User: The target is a DNA-binding response regulator of the OmpR family.

Target sequence: MPETQVKPKVLVADDERVIADTLAIILNQSGFEATAVYSGEKAVETAKTLKPDMLISDVIMTDLNGIDAAIKIRALLPSCKILLFSGQAATADLLDRARVQGHEFEILAKPVHPQDLLARLRS

Starting binder: PSREEIARRQEKELIRLAKEIGMSPSSARFVFIQAGPIKEESLEAARQILEVLRKELARKRAQ

Co-folded model of the target and the binder:
């Protein structure tokens, strides 16, 4: 990669702190500028100042879920690329409700492998 | 010590910390992928991930 390339800013949201921090480390090593947050509400607040180019968020979070956070962030930053990652069973209803409201999101199944994540971000 | 030995020690320590923290199998597997073959970036990433796990263990013990 060219050394003068501007690094895309990625906001990583997961209430499992080790996962969010690990993803941020990998992204920072891979040509991104990553910031980790640990809740949906903090993701929305941070997006206001960070203005990330991309959001990667877990769906299931206890305060504000990742789908609702993504909807709010999309309203703030229409150009922000959004990738949600989810466990298998609990998220289908939330995704269906968002779709009825006019929101569809790119989903990556957990566990998230770094190579698959990077390929999705670069596409 | 060689880069290969450093990587092996890091992998063993990751496994130990993940067990003490009580990480789910999927979360532990994600972290273990980072303890793969020796490369300059892999050793630095693993070192940073070890520090994340050490901080999480300390946080849980303080609760």
């Amino acid at each position: 990669m060219p050394e003068t390339q501007v690094k895309p800013k990625v906001l990583v949201a997961d209430d499992e702190r080790v996962i969010a921090d690990t993803l941020a480390i990998i992204l920072n090593q891979s040509g991104f500028e990553a910031t980790a947050v640990y809740s949906g509400e903090k993701a929305v607040e941070t997006a206001k100042t960070l203005k990330p180019d991309m959001l990667i968020s877990d769906v299931i979070m206890t305060d504000l879920n990742g789908i609702d956070a993504a909807i709010k962030i999309r309203a703030l930053l229409p150009s922000c690329k959004i990738l949600l990652f989810s466990g298998q069973a609990a998220t289908a209803d939330l995704l269906d409700r968002a779709r009825v409201q006019g929101h569809e999101f790119e989903i990556l199944a957990k566990p998230v492998h770094p190579q698959d994540l990077l390929a999705r971000l670069r596409s | 010590p060689s880069r290969e030995e450093i990587a092996r020690r890091q992998e063993k320590e990751l496994i130990r910390l993940a067990k003490e923290i009580g990480m789910s199998p999927s979360s532990a597997r994600f972290v273990f992928i980072q303890a793969g073959p020796i490369k300059e970036e892999s050793l630095e990433a693993a070192r940073q991930i070890l520090e994340v796990l050490r901080k999480e263990l300390a946080r849980k013990r303080a609760q």

Model: Every structure and outcome here is a computed prediction, not a binding measurement.

User: What does V31Y do in the binder?

Model: V31Y is predicted to destabilize the complex severely. V31, in the binder's second helix, only grazes target V18 and T22, and with tyrosine there the binder cannot be placed reliably. The ring may be too large for the available space. The starting sequence remains the working design.

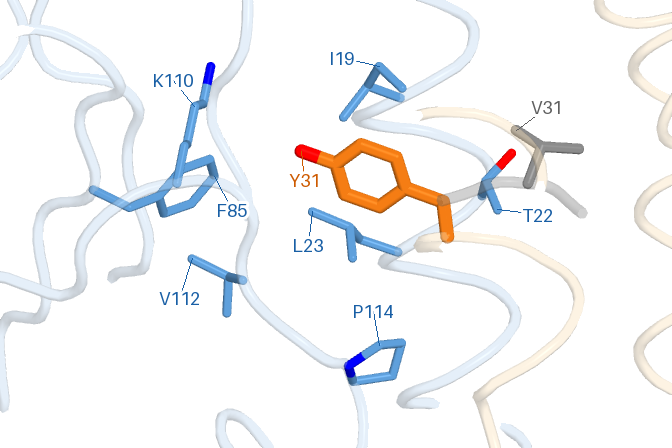
V31Y with target I19, T22, L23 and F85, showing the old side chain in gray, the new one in orange and target residues in blue. Dashes in these pictures mark polar contacts in a single prediction; the discussion ignores those that don't recur across predictions.

User: What about Q48Y?

Model: The modelled interface deteriorates sharply. Q48, in the binder's third helix, rests against target I25, whereas the mutant has no dependable binding arrangement. A bulky, rigid ring probably fits poorly where flexible glutamine can adapt, so Q48 stays.

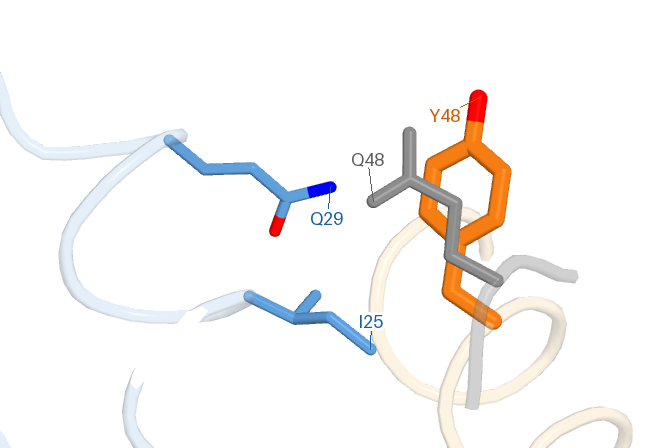
Q48Y with target I25 and Q29.

User: How does F30L fare?

Model: It is predicted to destabilize the complex and is dropped. F30, in the second helix, lies against target I19, T22 and L23. The mutant's position on the target is uncertain, but the smaller leucine plausibly covers this largely nonpolar patch less well than an aromatic ring.

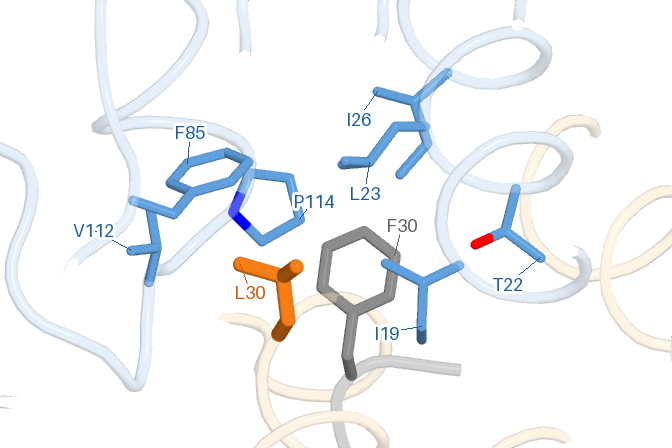
F30L with target I19, T22, L23 and F85.

User: And Q34M?

Model: The modelled interface improves. Glutamine at this second-helix position touches target T22, I26 and P114, and methionine retains I26 and P114. The benefit therefore seems to come from chemistry: a flexible, nonpolar side chain should suit those hydrophobic neighbors better than an amide, which is costly to bury without hydrogen bonds. Q34M enters the working design.

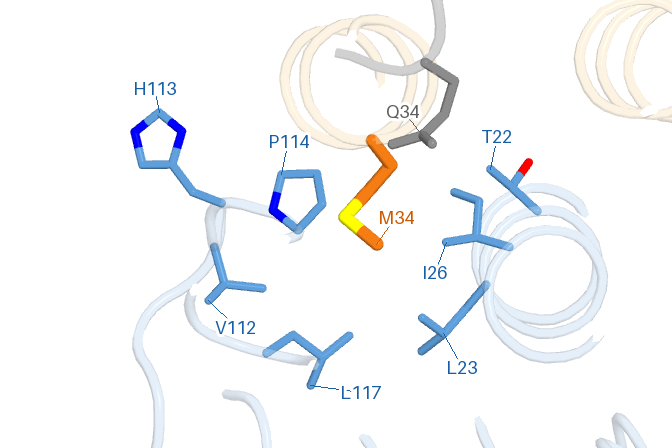
Q34M with target T22, I26 and P114, the old binder overlaid on the new pose.

User: What happens with Q48M?

Model: Predicted stability is essentially unchanged. Methionine meets target I25 just as glutamine does, suggesting that the amide is dispensable for this contact. The working design keeps Q48.

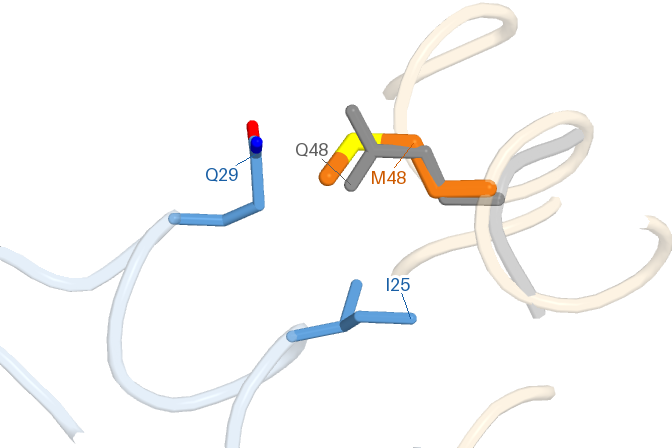
Q48M with target I25 and Q29.

User: What is the effect of F30W?

Model: F30W is predicted to stabilize the complex. In the working design, F30 contacts target I19, F85 and P111. Tryptophan preserves these, reaches target loop residues K110 and V112, and hydrogen-bonds to the V112 backbone. Binder M34 also picks up target T22 and L23. The larger ring likely fills the site better, and its NH offers a donor that phenylalanine and leucine lack. F30W is carried forward with Q34M.

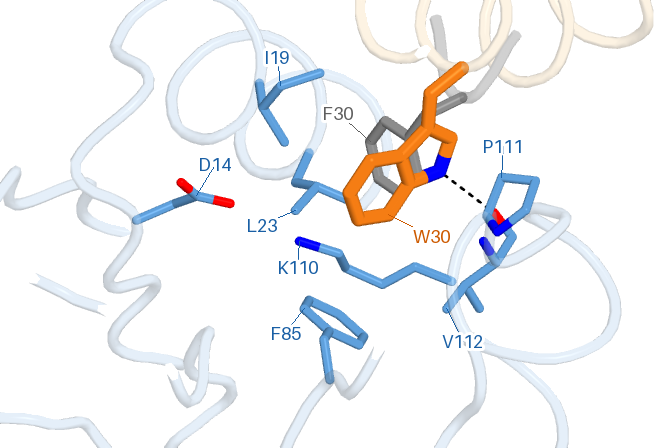
F30W with target I19, F85, K110, P111 and V112.

User: What does R59T do?

Model: The modelled interface deteriorates, so R59 stays. This third-helix arginine leans against target R17 despite their shared positive charge, while threonine makes no lasting contact. Losing that packing may cost more than relieving the repulsion gains.

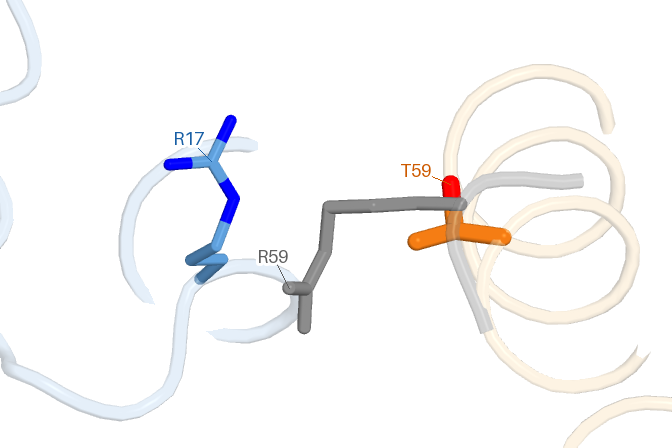
R59T with target R17.

User: How about P37Y?

Model: P37Y is predicted to stabilize the complex greatly. P37, in the second helix, has no consistent contact with the target. Tyrosine reaches target H113, P114, Q115 and L118, and neighboring binder I38 gains contact with target Q29. The ring appears to extend the interface over additional surface, and removing proline may also regularize the helix. The working design becomes F30W/Q34M/P37Y.

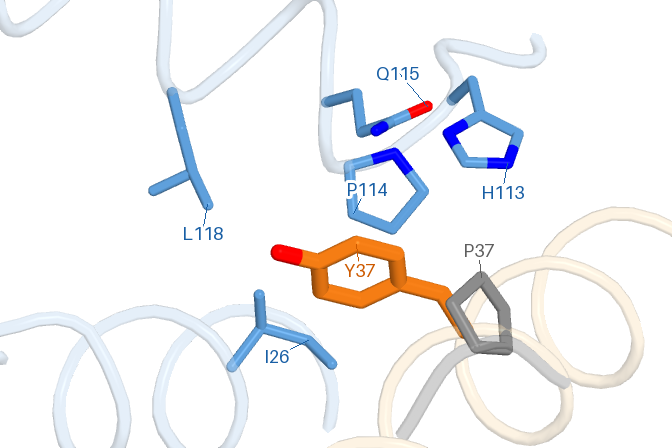
P37Y with target H113, P114, Q115 and L118.

User: And the Q48I mutant?

Model: Its modelled interface deteriorates, and it is set aside. Isoleucine keeps glutamine's contact with target I25, but binder I38 loses target I26. Taken with the tyrosine and methionine mutants, this suggests that position 48 prefers a slender, flexible side chain to a ring or a branch next to the backbone.

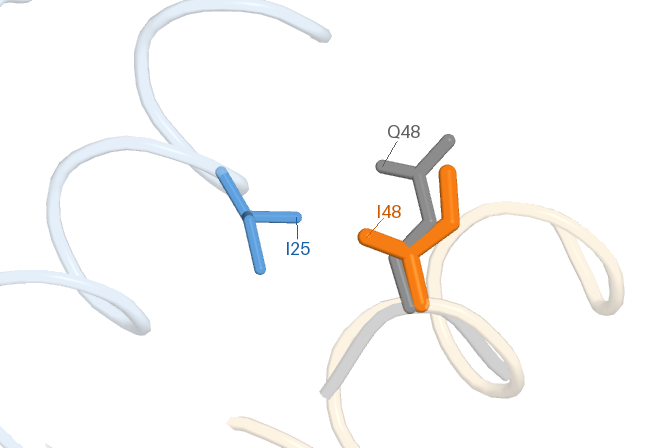
Q48I with target I25.

User: What comes of S42V?

Model: It is predicted to destabilize the complex strongly. S42, in the loop between the binder's second and third helices, sits against target Q29. Valine scarcely reaches that residue, and binder I38 loses it too. A small polar side chain may allow a loop shape that valine disturbs. S42 is retained.

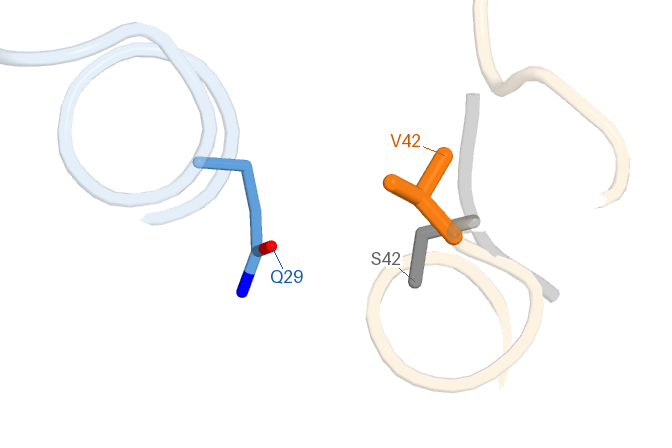
S42V with target Q29.

User: How does Y37W compare?

Model: The modelled interface is about as good as before. Tryptophan keeps tyrosine's contacts with target H113, P114, Q115 and L118 and adds I26, without evident benefit. Either aromatic ring seems to cover this patch adequately, and the working design keeps Y37.

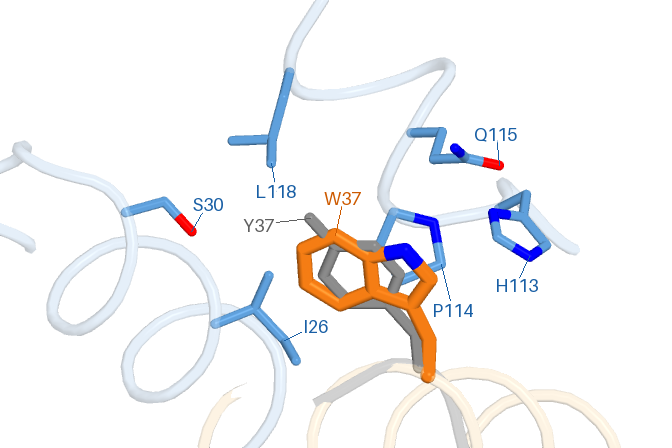
Y37W with target I26, H113, P114, Q115 and L118.

User: What about M34W?

Model: M34W is predicted to destabilize the complex. Like methionine, tryptophan touches target L23, I26 and P114, but it trades T22 for L117 and hydrogen-bonds to the target V112 backbone. Meanwhile, binder W30 loses its own bond to that backbone, and binder Y37 loses target H113. The tryptophans may be competing for the same site, so that the new contacts come at the expense of established ones. M34 stays.

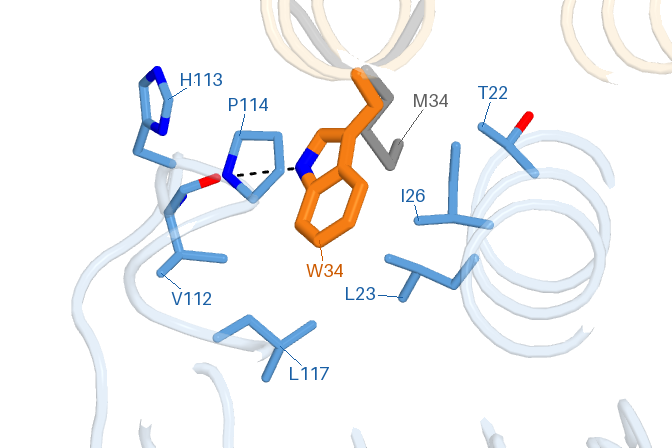
M34W with target T22, L23, I26, V112, P114 and L117.

User: What happens with A45R?

Model: The modelled interface deteriorates. Both alanine and arginine at this third-helix position touch target Q29, but in the mutant binder I38 loses Q29 and binder I49 loses target I25. The long, charged side chain probably crowds the surrounding packing, and A45 is kept.

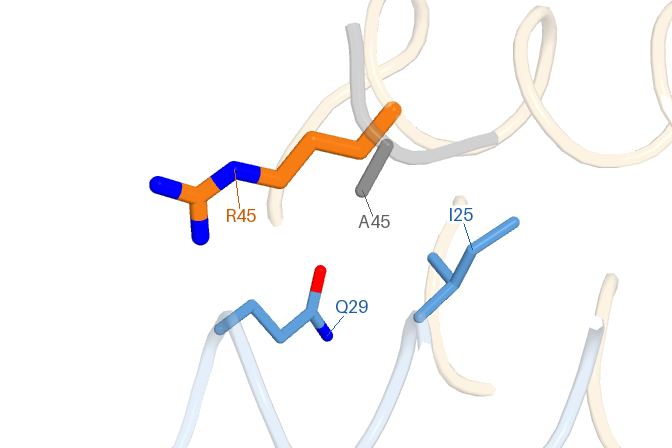
A45R with target I25 and Q29.

User: And I33T?

Model: Predicted stability holds roughly level. I33, in the second helix, contacts target P111 and H113, while the smaller threonine retains only H113. The contact with P111 apparently contributes little from this position. The substitution is not carried forward.

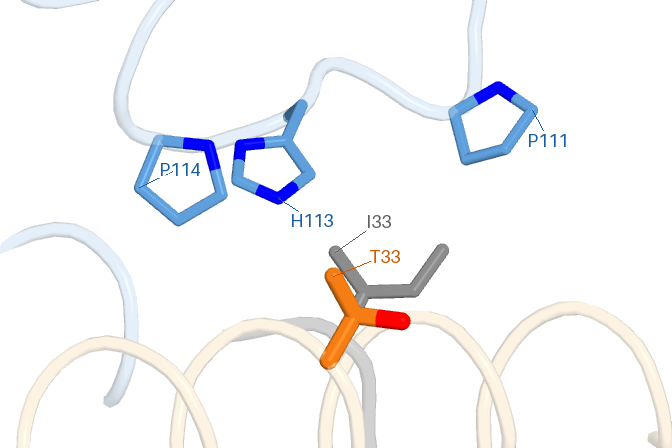
I33T with target P111, H113 and P114.

User: What does I38Y do?

Model: It is predicted to destabilize the complex by a wide margin. I38, in the second helix, nestles against target I26 and Q29, and tyrosine keeps only I26. Binder Q48 gains a hydrogen bond to target Q29, but binder A45 loses Q29 and binder I49 loses target I25. The ring may push the third helix out of place, which the new bond fails to offset. I38 remains.

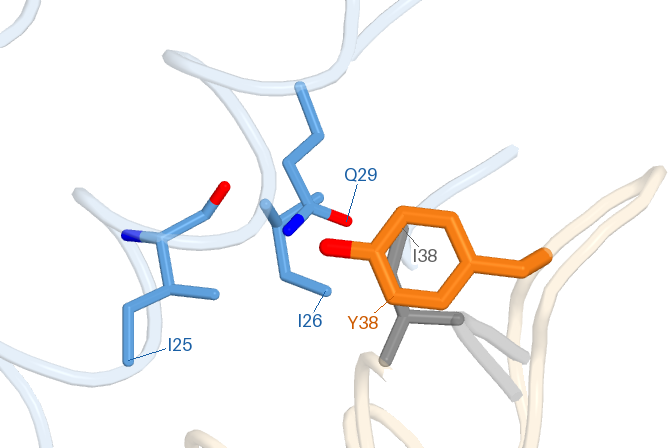
I38Y with target I25, I26 and Q29.

User: How does S27K fare?

Model: The modelled interface neither improves nor deteriorates appreciably. S27, in the second helix, hydrogen-bonds to target E16. Lysine lies against E16 and forms a salt bridge with it, but binder M23 loses target V18 and binder W30 loses target L23. The charge pairing and the lost packing may cancel out, and S27 stays.

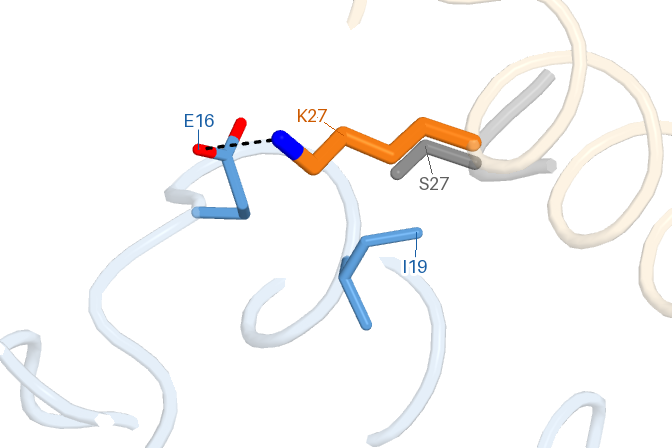
S27K with target E16 and I19.

User: Which design is best overall?

Model: F30W/Q34M/P37Y, whose complex is modelled with confidence and predicted to be far more stable than the starting one.

Final binder: PSREEIARRQEKELIRLAKEIGMSPSSARWVFIMAGYIKEESLEAARQILEVLRKELARKRAQ

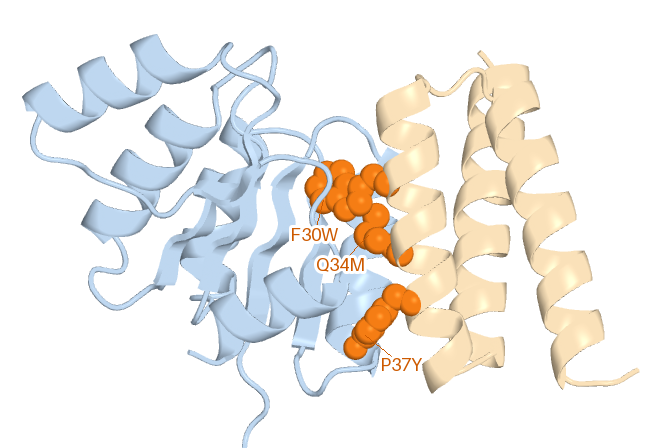
The whole final complex, with the target in pale blue, the binder in pale orange and the F30W/Q34M/P37Y side chains as orange spheres.

User: What does this target want from a binder?

Model: The predictions favor a largely hydrophobic interface centered on binder positions 30, 34 and 37. Tryptophan at 30 spans target I19, L23, F85 and the K110 to V112 loop, where it hydrogen-bonds to the backbone. Flexible, nonpolar methionine at 34 suits target L23, I26 and P114. A large aromatic at 37, tyrosine or tryptophan, covers target H113, P114, Q115 and L118.

Around target I25, I26 and Q29, they favor keeping the binder's isoleucine at 38, serine at 42, alanine at 45 and a flexible glutamine or methionine at 48. Arginine is preferred to threonine at binder position 59 despite the nearby like charge, while 27 tolerates lysine and 33 tolerates threonine.

They argue against leucine at binder position 30, tyrosine at 31, 38 or 48, tryptophan at 34 alongside W30, arginine at 45, and branching next to the backbone at 42 or 48. A new hydrogen bond or salt bridge brings no predicted gain here when existing packing is lost with it.